# Minibinder interactions with an Asteroideae cupin domain protein

The target was the (S)-ureidoglycine aminohydrolase cupin domain-containing protein from Asteroideae.

Target sequence: MASLMMVPPLASFSKKSKTVCKTSNSTHGGIRCVQRPLEEIYNIRVEKNVPKKRLAELGVSKWSTWRTGKCNVPWDWHVDQLVYIEEGEVRVVPEGSERHMSFVAGDLVRYPKWFEADLWFNGYYQERYSFRAYGDD

Starting binder sequence: QPLLSDEEFNQIISEMAELYGSPIALFRRLLRPLLDLLSQDGERRRVTYSDGTISYIRREGNTLNLYDDSGTPISSQTFPEKDQ

Predicted structure:
């Protein structure tokens, strides 16, 4: 009885993300279908231009800091991670996807546990981060 | 007094960097106990990897810094101050 209604994770998609209308390229008077945003598919939560009051509430000044120059880093999250980007840009290519997300300075991003991606940095990049284990939400 | 000889440090760092795919990826994975294995003496410790490339690593306070073979900074990790 209790096992009847297990809902799979919403962010669980194959490398070929198939949305409602992927094959529609019609320009002959039909409604164009667009692919879902990757953030929606993978449950990536993003806040843009986060105000200082929000950062203070989160305690960002006490988070670890990671810095890098231009590089590519494959990554898999074994725990949720909240990231505030202080400088630069990260391009995030989910495993199995041909598309990317781009996050820049001022963005606060939450990466969910079990998300896998290639991270691309096109120059200097600085982030503050905090791991959000065990329902720290 | 450093907790690891130069040879021990080189072996550990090079093996971990290979495990994670690069020294920069290693620096993203770093944990605070690894910070505590290094002295704060200001010297850069040289690491030679299995492919012959070289990097330098230096601890400054709660920060680990990674430099390429030209001495250019390429990555770092700063941990929050530990209550003691």

All structures and binding outcomes described here were computed, and none was measured.

## Helix 2 and strand 4

The first design, R28K/S76P, was predicted to bind far worse than the starting binder. In binder helix 2, R28 had rested against target W66 and W75 and formed a salt bridge with target E127. In strand 4, binder S76 had hydrogen-bonded to target R67, including backbone to backbone. Lysine lacks arginine's flat guanidinium group, and proline has no backbone NH for strand pairing. Either swap could have been responsible, but the variant could not be placed reliably, and the starting binder remained the working design.

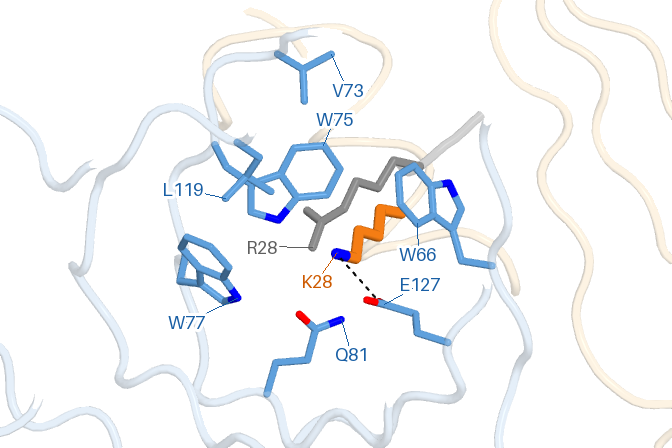
R28K near target W66, W75 and E127, with the old side chain gray, the new one orange and target residues blue. Here and below, any dashes link polar atoms that lie close in one sampled model; the discussion ignores those that don't recur across predictions.

Predicted binding was weaker with R29K/T78A, which was not kept. Lysine at binder position 29 preserved the contact with target W75 and the salt bridge to target D76. Alanine at binder position 78 kept the backbone pairing with target T65 but lost threonine's hydrogen bond to target R67. The missing hydroxyl was the likelier cause, although the swaps were not tested separately.

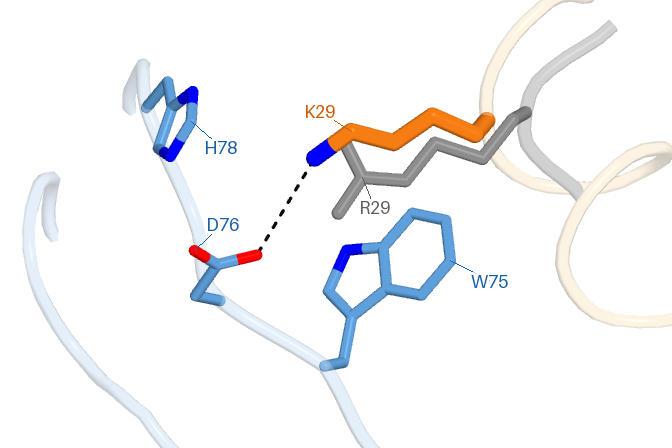
R29K beside target W75, D76 and H78.

## The region after helix 2 and the paired strand

L31Q/I74L was favored by the calculation and became the working design. In the binder loop after helix 2, L31 had made no lasting contact, whereas glutamine grazed target F131. Binder L74 retained the backbone hydrogen bond to target G69, which requires no particular side chain. These small differences did not clearly explain the gain.

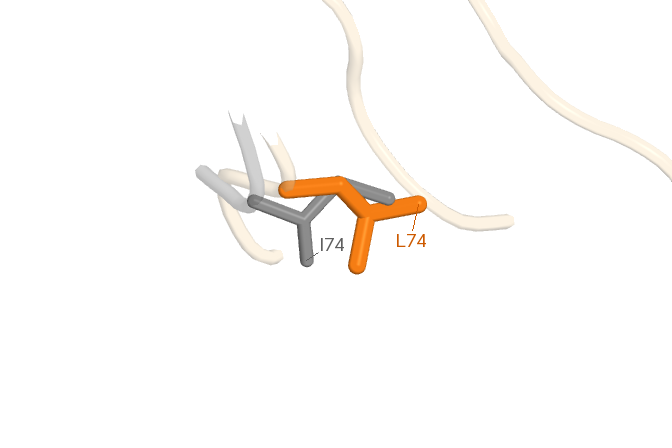
I74L, with no target residue near enough to be drawn.

Predicted affinity increased with L34D/F79Y, and both swaps were carried forward. Aspartate in binder helix 3 brushed target A2 and M5, where leucine had made no regular contact. Binder Y79, in the loop after strand 4, lay as lightly against target S64 and Y129 as phenylalanine had. The clearest change was elsewhere: the amide-bearing binder Q31 now hydrogen-bonded to target Y129, so the benefit may have been indirect.

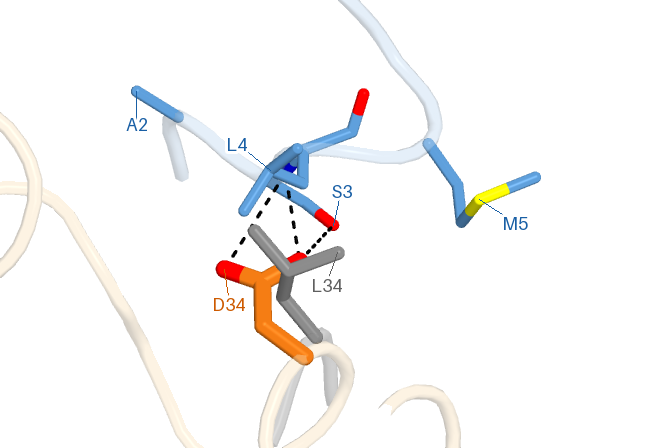
L34D near target A2, S3, L4 and M5, with the old binder laid onto the new pose.

L30F/S75R was computed to be highly unfavorable and was discarded. Binder L30 had only skimmed target Y129, but binder S75 had hydrogen-bonded to target W66 and the backbone of target R67. Arginine may have been too long for a site suited to a small hydroxyl group. With no dependable model of the complex, a contribution from the larger ring at position 30 could not be excluded.

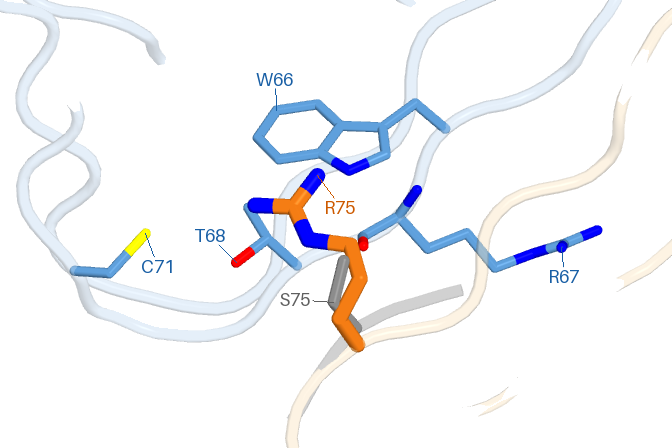
S75R among target W66, R67, T68 and C71, with the variant laid onto the earlier design's pose.

The design L26I/L38V was predicted to bind much worse and was set aside. Neither binder leucine had been in consistent contact with the target, and of the replacements only I26 reached it, glancing off target W66. Yet the binder shifted: its I24 left target C71, and its R29 lost both target W75 and the salt bridge to target D76. Branching close to the backbone may have disturbed the internal packing that positioned helix 2.

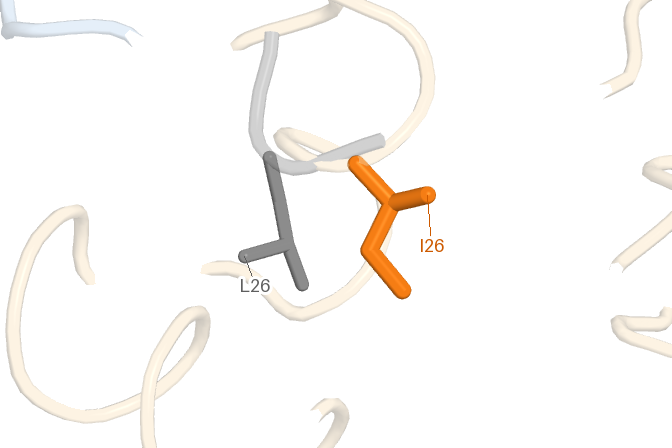
L26I with the old binder laid onto the new pose and no target residue close enough to show.

## Position 79 and other sites across the interface

The calculation strongly disfavored R28E/Y79R, leaving the working design unchanged. Glutamate at binder position 28 would face target E127 with a like charge and forfeit arginine's attraction to the tryptophan rings. The second swap replaced an aromatic residue near target S64 and Y129 with a flexible cation. No trustworthy pose emerged, so charge repulsion remained only a plausible explanation.

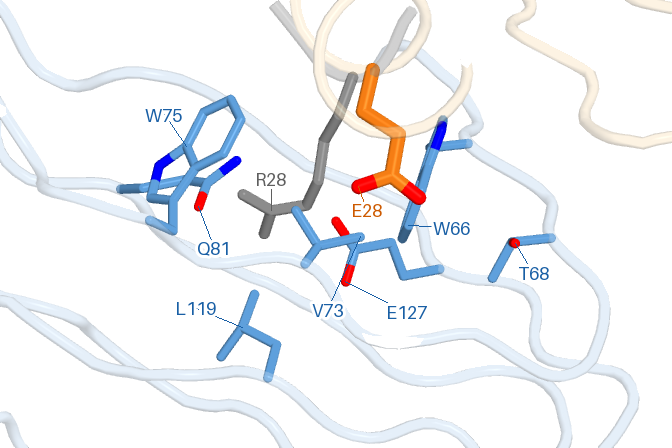
R28E near target W66, W75 and E127, with the variant superimposed on the earlier design's pose.

Predicted binding was also far weaker for S75K/Y79N, which was dropped. The binding arrangement was uncertain, but lysine, like arginine before it, put a long charged chain where binder S75 had made short hydrogen bonds to target W66 and R67. Asparagine simultaneously removed the ring at binder position 79, and the two effects could not be separated.

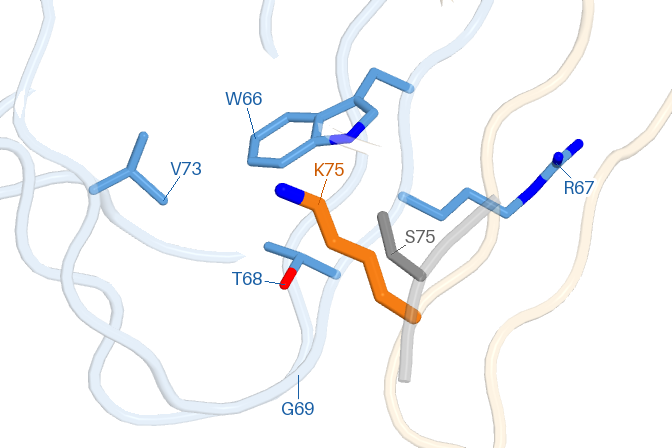
S75K beside target W66, R67 and T68, with the variant placed on the earlier design's pose.

With D34E/Y79R, predicted affinity decreased sharply, and neither swap was retained. Binder E34 lost the faint contacts with target A2 and M5, while binder R79 still brushed target S64 and Y129. The binder moved, bringing its I24 against target V73 and its S75 against target T68. However, its Q31 lost the hydrogen bond to target Y129, its Q77 stopped packing against that ring, and its L74 unpaired from target G69. Tyrosine 79 may have helped seat the binder despite little direct contact.

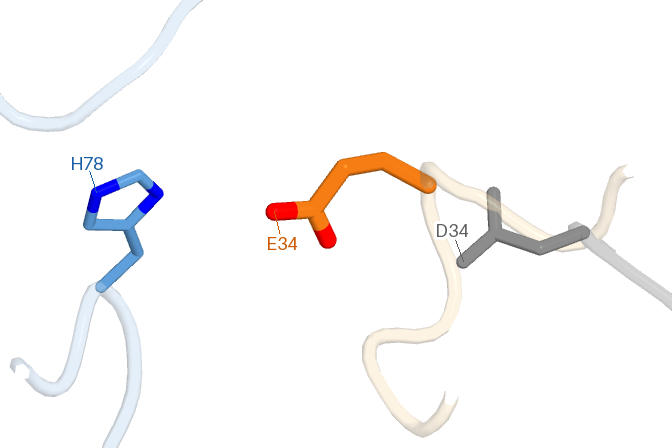
D34E and target H78, with the old binder laid onto the new pose.

## The middle of strand 4

S76Y/Q77K was predicted to bind far worse and was not adopted. Binder Y76 kept the backbone pairing with target R67, traded serine's additional hydrogen bond for packing against that residue, and hydrogen-bonded to target Q126. Binder K77 reproduced glutamine's contacts with target W66 and Y129. Elsewhere, binder T78 lost its hydrogen bond to target R67, and binder Q31 lost its contacts with target Y129 and F131. The new interactions apparently did not compensate for disturbing the existing ones.

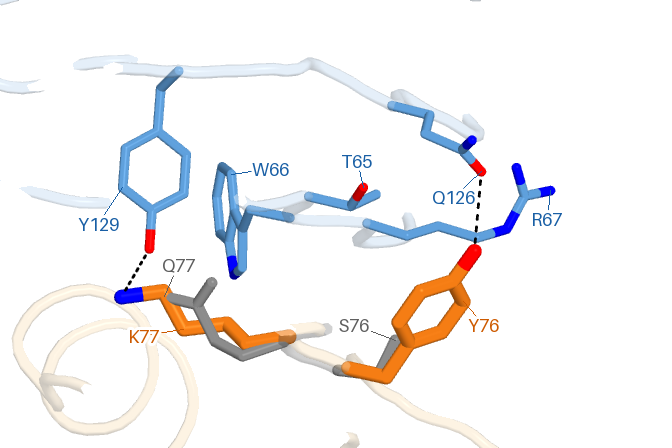
S76Y/Q77K with target T65, W66, R67, Q126 and Y129.

R58E/Q77L/P80A left predicted binding about the same, so the working design stood. Binder position 58, in strand 2, stayed clear of the target. Binder L77 still lay against target W66 and Y129 without glutamine's hydrogen bond, suggesting that nonpolar contact could serve there. Binder A80 exchanged proline's packing against target K62 and S64 for contact with target W63 and a backbone hydrogen bond to target S64. In the shifted pose, binder A25 met target V73, and binder Q31 switched its hydrogen bonding from target Y129 to target Q81 and E127. Gains and losses may have balanced.

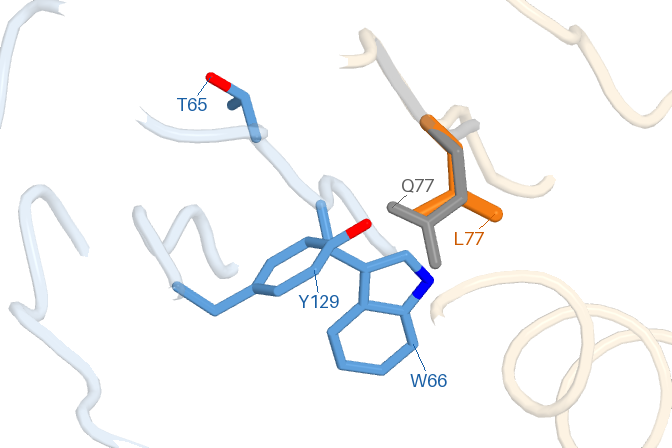
Q77L beside target T65, W66 and Y129.

R28Q/Q77R was computed to be very unfavorable and was discarded. Neutral glutamine at binder position 28 could not form the salt bridge to target E127, and arginine at binder position 77 brought extra length and charge toward target W66 and Y129. As with both earlier designs that replaced R28, the placement of the binder was unresolved, although each had also carried a second swap.

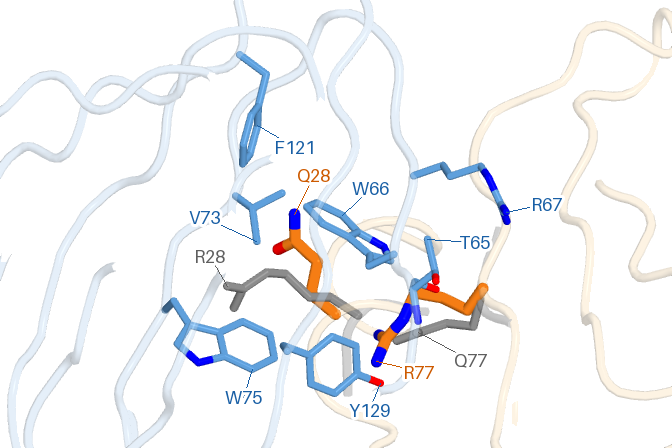
R28Q/Q77R near target W66, W75 and Y129, with the variant laid onto the earlier design's pose.

## The flanks of helix 2 and other positions

Predicted affinity decreased with L30V/Q31R/L37G, which was not carried forward. Binder V30 kept a slight contact with target Y129. Binder R31 lost glutamine's hydrogen bond to that tyrosine and only grazed target F131, while glycine at binder position 37 removed leucine's packing against target M5. The loss of the Q31 interactions could account for the result, as could a glycine loosening helix 3.

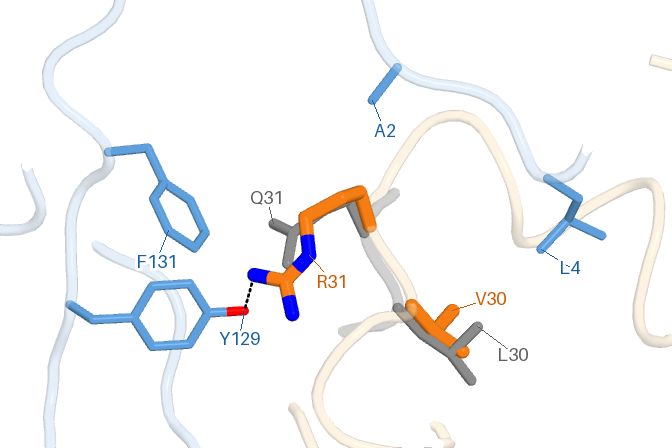
Q31R and L30V with target A2, L4, Y129 and F131.

F27L/D34N made no appreciable difference to predicted binding, and the working design was retained. The marginal contacts of binder F27 with target W66 and of binder D34 with target A2 and M5 disappeared, while binder S75 settled against target T68. Neither the ring at 27 nor the charge at 34 appeared essential.

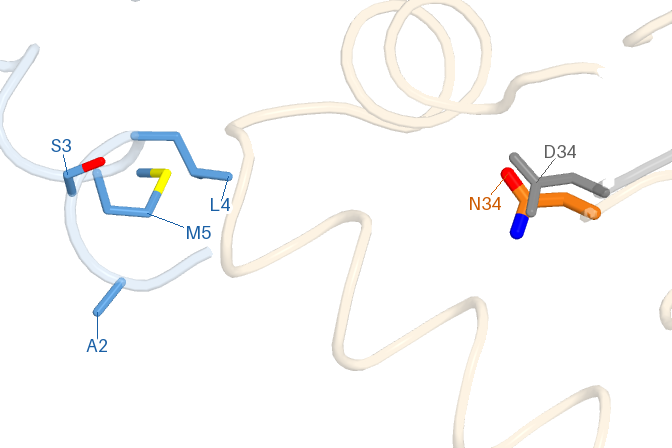
D34N near target A2, S3, L4 and M5.

G21P/S22D/L37R was predicted to bind better and became the working design. In the binder loop before helix 2, P21 stayed off the target and D22 came lightly against target N72 and P74. Binder R37 gave up the contact with target M5. The pose shifted so that binder I24 gained target V73, while binder L74 lost its backbone bond to target G69. Proline may have stiffened the loop, and aspartate may have stabilized the start of the helix, but no swap could be credited alone.

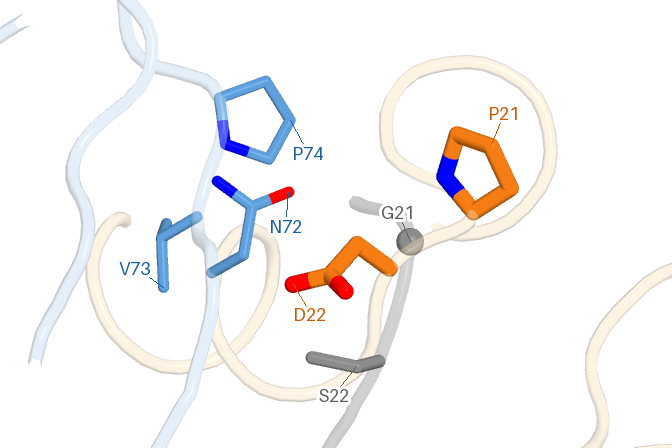
S22D and G21P beside target N72, V73 and P74.

Predicted binding was much weaker with D34V/S75T/Y79W, which was dropped. Binder position 34 remained out of contact. Binder T75 preserved serine's hydrogen bonds and added contact with target T68, and binder W79 still skimmed target S64 and Y129. The visible loss was at binder Q31, which no longer engaged target Y129 or F131. Added bulk at 75 or 79, or valine in helix 3, may have displaced it.

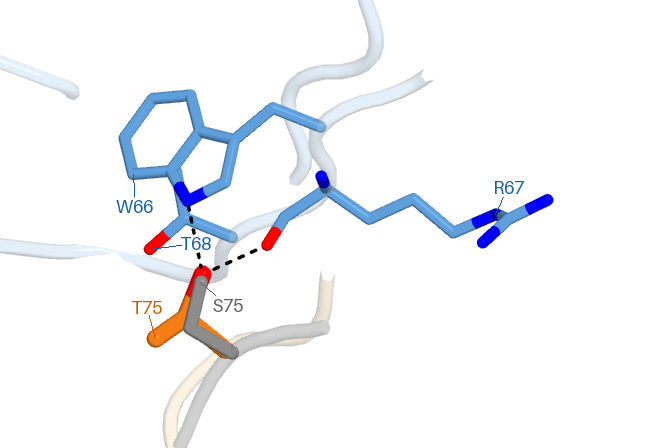
S75T with target W66, R67 and T68.

For N10D/R32G/R58E, predicted affinity was essentially unchanged, and the swaps were not kept. These binder positions, in helix 1, helix 3 and strand 2, made no persistent target contact before or after. Binder S76 gained packing against target R67, and binder P80 lost contact with target K62 and W63, with little apparent net effect.

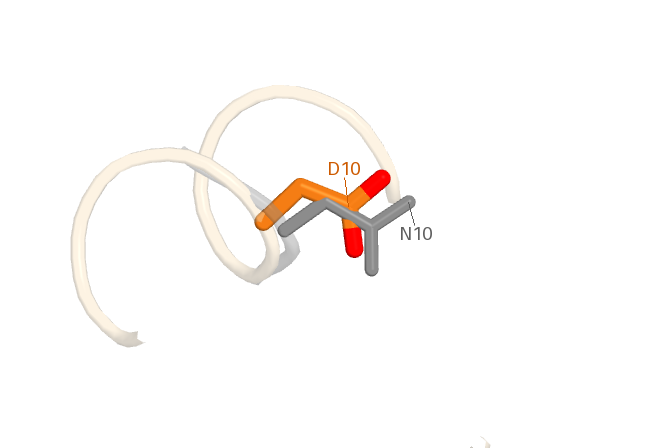
N10D, with no target residue within drawing range.

## The complex as a whole

The best design combined L31Q/I74L, L34D/F79Y and G21P/S22D/L37R. It was predicted to bind far better than the starting binder, and its interface was modelled with confidence.

Final binder sequence: QPLLSDEEFNQIISEMAELYPDPIALFRRLQRPDLDRLSQDGERRRVTYSDGTISYIRREGNTLNLYDDSGTPLSSQTYPEKDQ

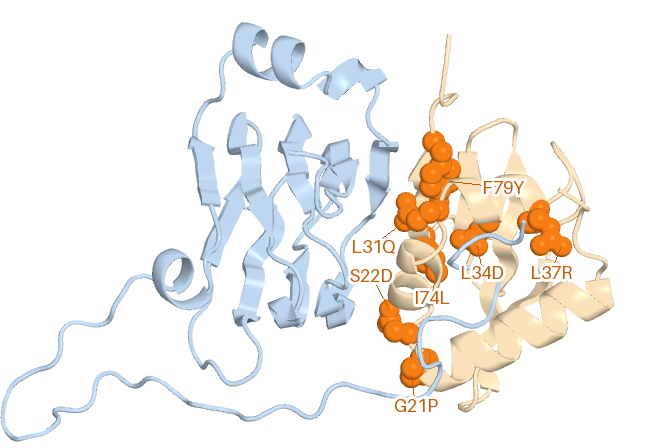
The final complex, with the target pale blue, the binder pale orange and side chains that differ from the start as orange spheres.

## What the target favored

Because swaps were always made together, the preferences at single positions were inferences. In helix 2, the predictions favored arginine at binder position 28, against target W66, W75 and E127. Binder R29 supplied a second positive charge, contacting target W75, D76 and H78, and hydrophobic binder I24 covered target C71 and V73. In the following loop, binder Q31 offered an amide to target Y129 and packing to target F131.

In strand 4, the predictions favored backbone pairing with target T65 and R67, supported by the small hydroxyl side chains of binder S75, S76 and T78. Binder position 77 accepted uncharged glutamine or leucine against target W66 and Y129. Tyrosine was retained at binder position 79, and binder P80 lay against target K62, W63 and S64.

The calculations disfavored designs that replaced binder R28, enlarged S75, put proline or tyrosine at 76, placed a positive charge at 77, removed the hydroxyl at 78, or exchanged Y79 for arginine, asparagine or tryptophan. The paired swaps at L26 and L38 were also predicted to be costly despite their lack of direct contact. Overall, the predictions favored preserving the helix and strand contacts while adjusting the residues around them.